Antibody Fv recognition of a bacterial SRPBCC family protein

The target is a bacterial SRPBCC family protein, or possibly one domain of it: MATIIRQTTIDVTPAEAWAALEDFGAVHRRLAAGFVATCTLDAPEVRAITFVNGAAARERLVGVDHDARRLAYSVIESGLGFSHHNAAAQVVEQGERTVFVWTTDLLPDDLADAVAGLMDAGLAAIKATLEHQQPAQ

The starting Fv, numbered sequentially along its heavy (H:) and light (L:) chains, is: VH: EVQLQQSGGELAKPGASVKMSCKSSGYILANFPTHWAKQAAGAGLEWIGYIDLEEDRIAYNAAFKGKATLAADKSSSTAYMAAAALTSEDSAVYYCARQRYMALAYWGQGTTLTVSS VL: DVLMTQAPLTLPVSLGDQASISCRSSQAVTDSNGKNFLEWYLQKPGQSPALLIYKASMRNSGVPDRFSGSGSGTDFTLKISRVEAEDLGVYYCFQSFYLPQTFGGGTKLEIK

Here is the predicted structure of the unmutated complex.
């Protein structure tokens, strides 16, 4: 039984973060540049993606709730061998801070550590993409 | 309410060092980057750098590398900027500012540094 | 370093006039998604700078709607639809896209 919850603060407005998250076909450009390398839509609700590490996946949009700023999706094809996968990303406001919350429920359990590591890398990339982290000189 | 209270004005001799402070209230210092800027008399603003305790990162304008050193103390909710090897060209008002939405949303009142000749 | 050039350097106005201040950057400060990393600050006489506009067009909390920002890439504009006495001071543009972050040289808004 594996549920993985990861989050990061992002120094943009909740509306800005949501606008990037909800643009399903632009994940490689608007949300997670440097983590997702390419994205094409096979259908309005299915994105075919490649990651910068060389892996590929197809992901189906499961739901969008604009009021909650929540997008749910499922990996329907990958090289990881999921028997079950559902994920959600949600933009919430906590005081003065915007928080991006990413939850993944998966089987089999032995994929949990690998997926958690990918989610950690993904959140770092999402933070950098949305904040446009300045390069150190 | 968010406030940044800077230390009082400084009079220094050439070659000396000073350390000025920026005490934060109304927020947790470690949760937001603190930036520093210089404004010489009759001049515009010049960005010095920032310190980000959450990301464990300090960035400097190359023009201030070796001149300015940024630090912070979580326990006293205070950010610091030290300036070394002072010359009259270091005479200015120095501001601290707190970042929000990647912009400098809150500013201290400034610390005036006068380096005698 | 990204050079930020403001025009005019001094802008004399009468109260109630429109005012327009330009800012040009030596490199684009717009990312590939069209996000602008350009801010405007006002420094009133004897005061610290205060944030007016971020991301080129977003008003900071408490900033009146007579202030508007626009532009992308290398060309940006701050407009004040009806100048009031409290608007007088020096306006700075600022790019936050590249390190070092850099200010423009300032535009002094003053009464004719």
């Amino acid at each position: 039984m594996a549920t993985i919850i990861r989050q990061t603060t992002i120094d943009v407005t909740p509306a800005e973060a949501w606008a990037a998250l909800e643009d399903f076909g632009a994940v490689h450009r608007r949300l997670a540049a440097g983590f997702v390398a390419t994205c094409t839509l096979d259908a309005p609700e299915v994105r075919a993606i490649t990651f910068v590490n060389g892996a590929a996946a197809r992901e189906r949009l499961v739901g969008v709730d604009h009021d909650a700023r929540r997008l749910a999706y499922s990996v329907i094809e990958s090289g990881l061998g999921f028997s079950h996968h559902n994920a959600a990303a949600q933009v919430v406001e906590q005081g003065e801070r915007t928080v991006f919350v990413w939850t993944t429920d998966l089987l089999p359990d032995d994929l949990a550590d690998a997926v958690a590591g990918l989610m950690d890398a993904g959140l770092a990339a999402i933070k950098a993409t949305l904040e446009h982290q300045q390069p150190a000189q | 309410e968010v406030q940044l209270q800077q230390s009082g004005g400084e009079l220094a001799k050439p070659g000396a060092s000073v350390k000025m402070s920026c005490k934060s209230s109304g927020y947790i210092l470690a949760n937001f980057p603190t930036h520093w800027a210089k404004q010489a008399a009759g001049a515009g603003l010049e960005w010095i750098g920032y310190i980000d305790l959450e990301e464990d990162r300090i960035a400097y304008n190359a023009a201030f590398k070796g001149k300015a050193t940024l630090a912070a103390d979580k326990s006293s909710s205070t950010a610091y900027m030290a300036a070394a090897a002072l010359t009259s060209e270091d005479s200015a008002v120095y501001y601290c500012a707190r970042q929000r939405y990647m912009a400098l949303a809150y500013w201290g009142q400034g610390t005036t540094l006068t380096v005698s000749s | 370093d990204v050079l930020m050039t403001q025009a005019p350097l001094t802008l004399p106005v009468s109260l109630g006039d429109q005012a327009s201040i330009s800012c040009r950057s030596s490199q684009a400060v717009t990312d590939s998604n069209g996000k602008n990393f350009l801010e405007w600050y006002l420094q009133k006489p004897g005061q610290s700078p205060a944030l007016l506009i971020y991301k080129a067009s977003m008003r900071n909390s408490g900033v009146p709607d007579r202030f508007s920002g626009s532009g992308s890439g290398t060309d940006f504009t701050l407009k004040i639809s009806r100048v009031e006495a409290e608007d007088l001071g020096v306006y700075y543009c600022f790019q936050s896209f590249y390190l070092p972050q850099t200010f423009g040289g300032g535009t002094k808004l003053e009464i004719k």

Every structure and every effect on binding described here is predicted by computation, not measured.

The first trial, H:p.Arg98Tyr + L:p.Lys55Phe + L:p.Phe97Trp + L:p.Tyr98Pro, ranks far lower than its parent, the starting design. In the parent, H:Arg98 and L:Lys55 form salt bridges with Glu96 and Glu16 (unprefixed residues are the target's), L:Phe97 rests against His132, and L:Tyr98 grazes Gln134. The variant cannot be placed reliably. Removing two charge pairs is a plausible cause, but no mutation is isolated.

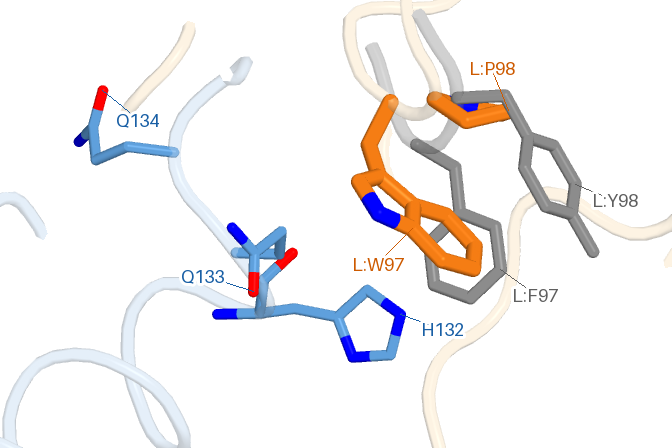
L:p.Phe97Trp + L:p.Tyr98Pro beside His132, Gln133 and Gln134, with old side chains gray, new ones orange and target residues blue. Throughout, dashed lines are the polar contacts of just the one model drawn; the discussion ignores those that don't recur across predictions.

With H:p.Tyr106His, predicted affinity is about the same, and the parent stays. The shorter histidine loses this CDR-H3 position's hydrogen bond to Glu96. H:Arg100 shifts its salt bridge from Glu96 to Glu93, and H:Tyr101 gains a hydrogen bond to Glu93, which may compensate.

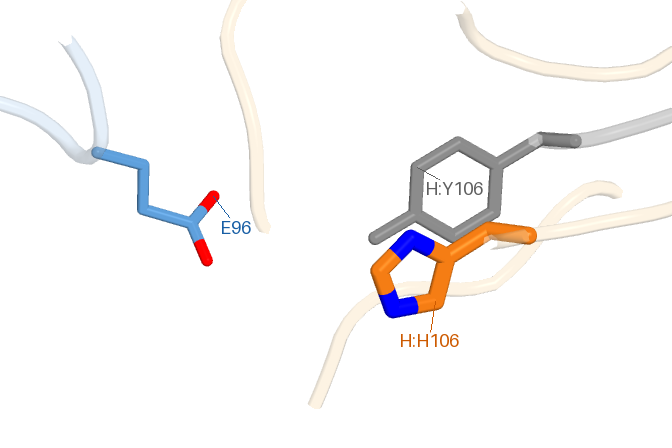
H:p.Tyr106His near Glu96.

The combination H:p.Glu54Tyr + H:p.Arg100His + H:p.Met102Arg + L:p.Asn33Gln is predicted to bind far worse. It alters the parent's salt bridges from H:Glu54 to Arg97 and from H:Arg100 to Glu96, the packing of H:Met102 on Asp11 and Glu131, and the hydrogen bonds from L:Asn33 to Arg29. No dependable pose emerges, and the damage cannot be apportioned.

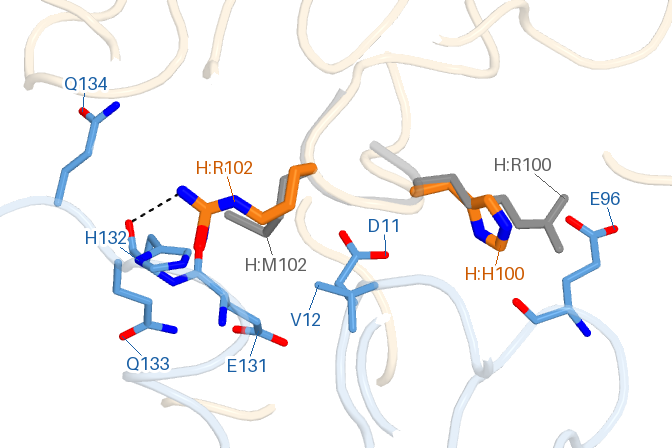
H:p.Met102Arg + H:p.Arg100His with Asp11, Glu96 and Glu131.

L:p.Phe97Ile ranks level with the parent and is not kept. Isoleucine lies against His132 as phenylalanine does, while L:Asp31 gains a hydrogen bond to that histidine. This CDR-L3 contact apparently does not require an aromatic ring.

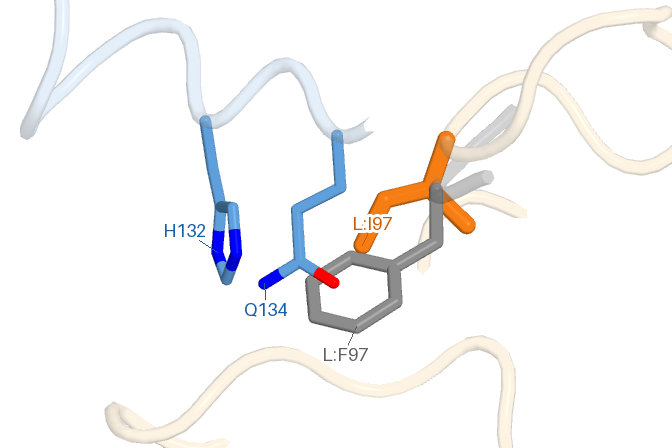
L:p.Phe97Ile beside His132 and Gln134.

L:p.Phe37Trp is expected to help, and the variant becomes the parent. Phenylalanine at this CDR-L1 position touches His132, whereas tryptophan packs against Glu131 in the adjoining helix. The larger indole plausibly covers that surface better. L:Gln27 and L:Tyr98 also gain contacts with Gln137, which may contribute.

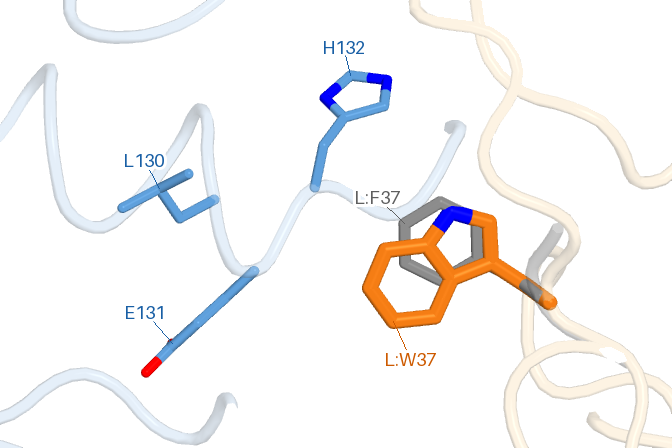
L:p.Phe37Trp against Leu130, Glu131 and His132.

Predicted affinity falls with H:p.Asn31Asp + H:p.Met102Arg + L:p.Phe97Tyr + L:p.Tyr98His. H:Asp31 turns a hydrogen bond with Arg97 into a salt bridge. H:Arg102 bonds to the Glu131 backbone but gives up methionine's packing on Asp11, Glu131 and Gln133. L:Tyr97 keeps His132 and loses Gln134, and L:His98 only brushes Gln134, leaving Gln137. The lost packing may outweigh the new polar contacts.

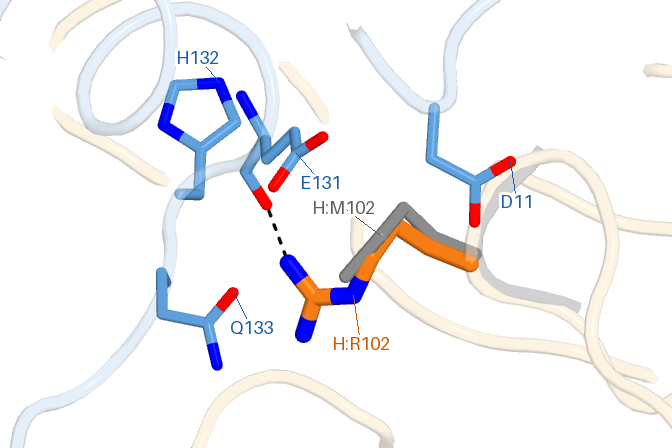
H:p.Met102Arg among Asp11, Glu131, His132 and Gln133.

Alone, H:p.Met102Arg is also predicted to bind worse than the parent. The main-chain hydrogen bond to Asp11 and the contact with Gln133 survive, and arginine adds hydrogen bonds to the backbone of Glu131 and His132. Yet it stops packing on Asp11 and Glu131 and forms a salt bridge with neither. Despite its acidic neighbors, this CDR-H3 position seems to favor a flexible, nonpolar side chain.

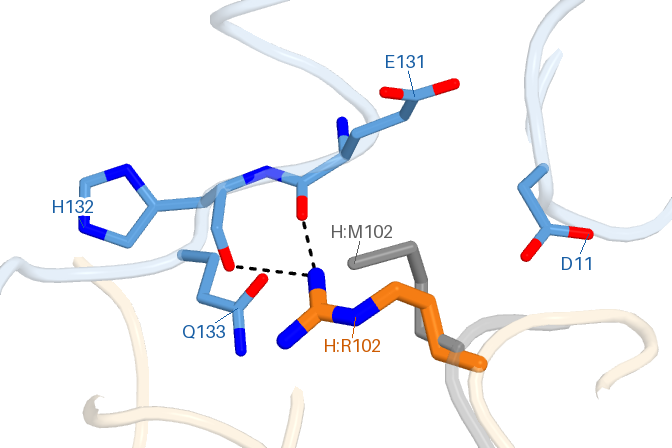
H:p.Met102Arg on its own, with Asp11, Glu131, His132 and Gln133.

H:p.Asn31Asp by itself leaves predicted affinity essentially unchanged and is set aside. This CDR-H1 residue still packs on Arg97, with a salt bridge replacing the hydrogen bond, while L:Gln27 loses its bond to Gln137. The cost of stripping water from a charged group may cancel the added attraction.

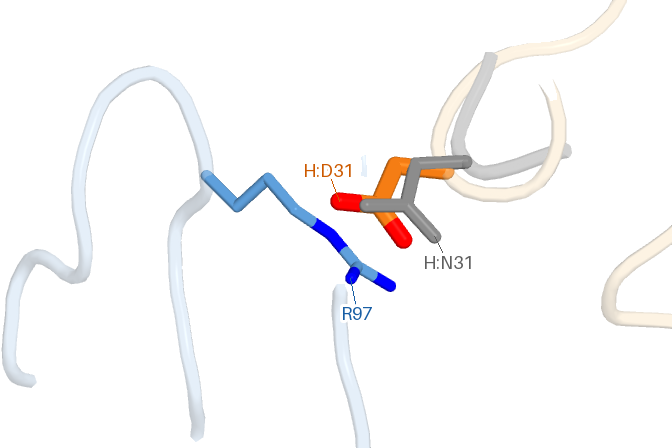
H:p.Asn31Asp next to Arg97.

H:p.Arg100Gly is expected to hurt greatly. The parent's arginine, in CDR-H3, lies along Glu96 and hydrogen bonds to its backbone. Glycine has no side chain to offer and may also loosen the loop, and the variant finds no reliable position on the target.

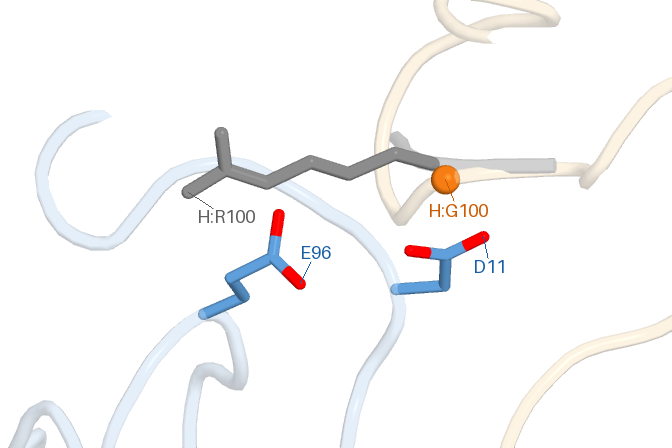
H:p.Arg100Gly laid onto the parent's pose, with Asp11 and Glu96.

H:p.Arg100Val likewise ranks far lower, again without a trustworthy pose. Valine is less flexible than glycine, so loop mobility alone is an unlikely explanation. Both lack the length, positive charge and hydrogen bond donors that arginine presents to Glu96.

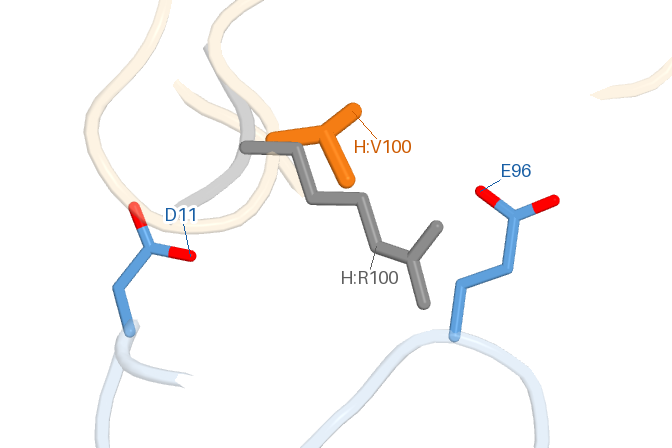
H:p.Arg100Val near Asp11 and Glu96.

For H:p.Arg100Lys + H:p.Met102Lys + L:p.Ser96Asp + L:p.Phe97Tyr, predicted affinity is lower than the parent's. H:Lys100 forms a salt bridge with Glu96 in place of arginine's packing and backbone bond. H:Lys102 keeps Glu131 but no longer packs on Asp11 or Gln133. L:Asp96 loses serine's main-chain bond to Gln133, and L:Tyr97 touches His132 and Gln134 without the former backbone pairing. A pose survives, suggesting that a long cation at H:100 is tolerated better than a short residue, but the source of the decline is unresolved.

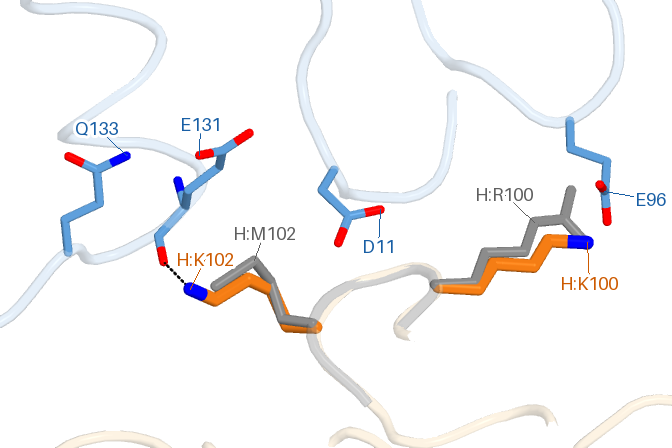
H:p.Met102Lys + H:p.Arg100Lys with Asp11, Glu96, Glu131 and Gln133.

Predicted affinity rises with L:p.Lys55Arg, which is carried forward. Both residues at this CDR-L2 position form a salt bridge with the helical Glu16, but arginine's flat guanidinium offers more ways to engage a carboxylate. L:Lys35 now pairs with Glu16 too, releasing the Leu130 backbone, and H:Met102 gains a backbone-to-backbone bond with Asp11. These gains seem to outweigh the loss of contacts with Gln137.

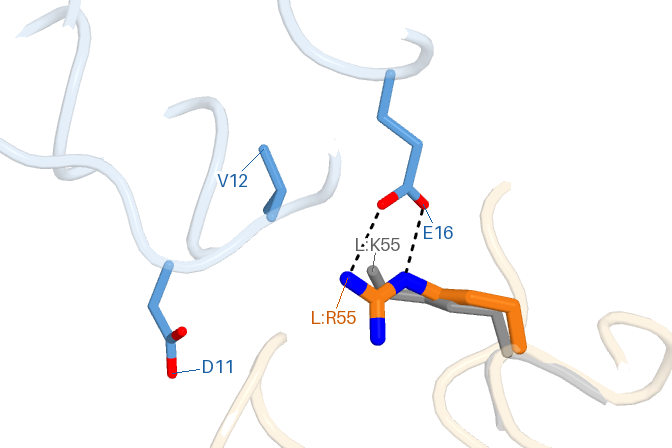
L:p.Lys55Arg with Asp11, Val12 and Glu16.

L:p.Phe97Tyr is predicted to bind about as well as the new parent and is not adopted. Tyrosine keeps the contact with His132, and packs on and hydrogen bonds to Gln134, where phenylalanine makes a main-chain bond. Contacts with Gln137 return without evident benefit, suggesting that the target's C-terminal tail contributes little.

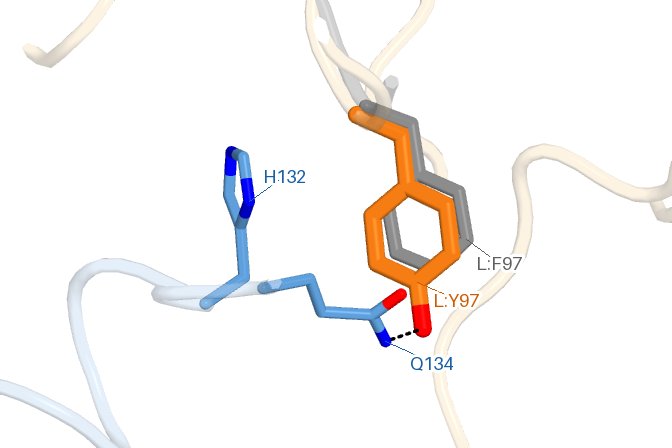
L:p.Phe97Tyr beside His132 and Gln134.

The set H:p.Asn31Asp + L:p.Phe97Tyr + L:p.Tyr98Leu + L:p.Gln101Pro ranks higher, and all four mutations pass into the parent. H:Asp31 makes its salt bridge with Arg97, and L:Tyr97 keeps His132 but loses the bond to Gln134. L:Leu98 drops a glancing contact with Gln134, and L:101 has no lasting target contact before or after. The first two mutations were neutral singly, and the contacts do not explain the gain. The other two might shape CDR-L3, but neither is tested alone.

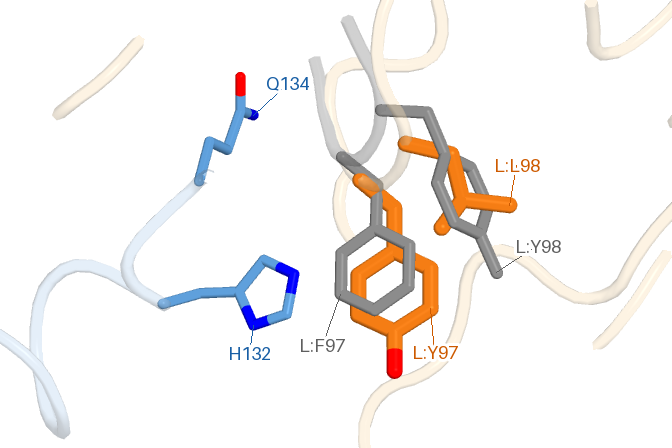
L:p.Phe97Tyr + L:p.Tyr98Leu near His132 and Gln134.

H:p.Tyr101Ile + L:p.Asp31Ser + L:p.Lys35Glu + L:p.Leu99Pro is expected to hurt. H:Ile101 holds the main-chain bond to Asp11 and the packing on Val12, but loses Thr13. L:Glu35 replaces a salt bridge to Glu16 with a nearby like charge. L:Ser31 gives up a faint contact with His132, and L:Pro99 loses the packing on Gln134. Repulsion and reduced packing are both plausible causes.

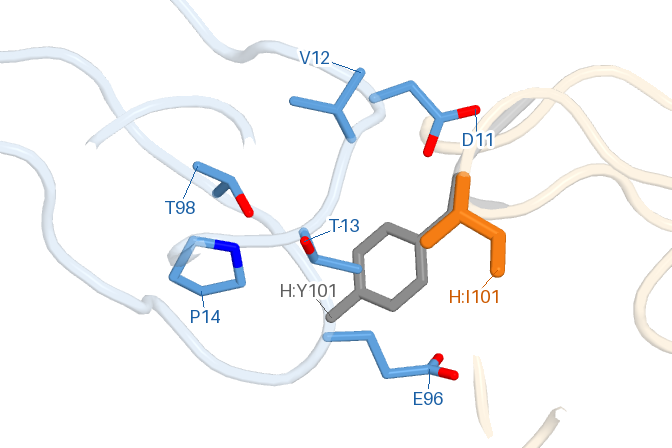
H:p.Tyr101Ile beside Asp11, Val12 and Thr13.

H:p.Asp31Asn + H:p.Tyr101Asn + L:p.Trp37Phe + L:p.Arg55Lys is predicted to bind far worse than the parent. Three of these are reversions: H:Asn31 returns to a hydrogen bond with Arg97, L:Phe37 keeps His132 but loses Glu131, and L:Lys55 still pairs with Glu16. H:Asn101 retains its main-chain bond to Asp11 but packs on neither Val12 nor Thr13. Nearby, H:Arg100 and H:Met102 lose hydrogen bonds to the target backbone, and new contacts from H:Glu54 and H:Glu55 apparently fail to compensate. Because two earlier gains are undone, the fall cannot be assigned to H:Asn101 alone.

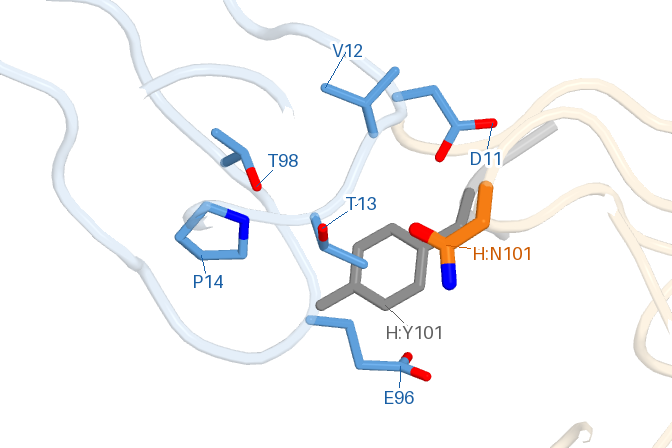
H:p.Tyr101Asn beside Asp11, Val12 and Thr13.

The best design overall carries H:p.Asn31Asp + L:p.Phe37Trp + L:p.Lys55Arg + L:p.Phe97Tyr + L:p.Tyr98Leu + L:p.Gln101Pro. Its interface is modelled with confidence, and its predicted affinity is far higher than that of the starting design. Its sequence is: VH: EVQLQQSGGELAKPGASVKMSCKSSGYILADFPTHWAKQAAGAGLEWIGYIDLEEDRIAYNAAFKGKATLAADKSSSTAYMAAAALTSEDSAVYYCARQRYMALAYWGQGTTLTVSS VL: DVLMTQAPLTLPVSLGDQASISCRSSQAVTDSNGKNWLEWYLQKPGQSPALLIYRASMRNSGVPDRFSGSGSGTDFTLKISRVEAEDLGVYYCFQSYLLPPTFGGGTKLEIK

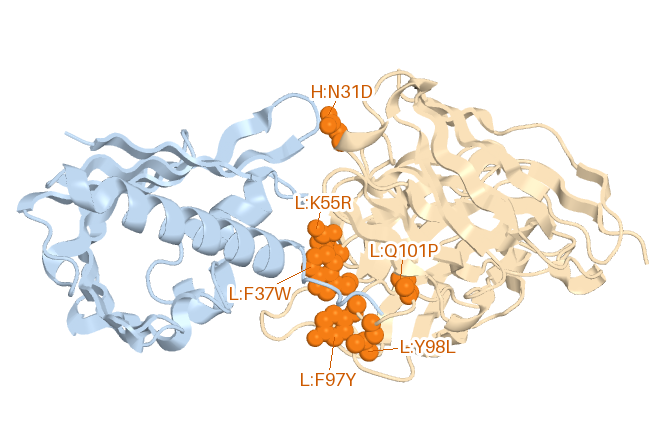
The final complex, with the target pale blue, the binder pale orange and side chains that differ from the start as orange spheres.

The predictions favor a binder that anchors CDR-H3 on the target loops bearing Asp11 and Glu96. The clearest need is a long, positive side chain at H:100, preferably arginine, supported at Glu96 by H:Arg98. H:Tyr101 and H:Met102 bond to Asp11 through their main chains, with the ring covering Val12 and Thr13 and the methionine packing on Asp11 and Glu131. On the light chain, the predictions favor tryptophan at L:37 against Glu131 and His132, and arginine at L:55, joined by L:Lys35, opposite Glu16. H:Glu54 and H:Asp31 meet Arg97, and L:Asn33 meets Arg29, though none is shown to help on its own. There is latitude at L:97, where phenylalanine, isoleucine and tyrosine rank alike, and at H:106. L:Leu98 and L:Pro101 are supported only as part of a combination.

The predictions disfavor short side chains at H:100 and arginine at H:102. On the weaker evidence of combined mutations, they also argue against lysine at H:102, smaller residues at H:101, an acid facing Glu16, and trading the salt bridges to Glu16, Glu96 or Arg97 for aromatic rings.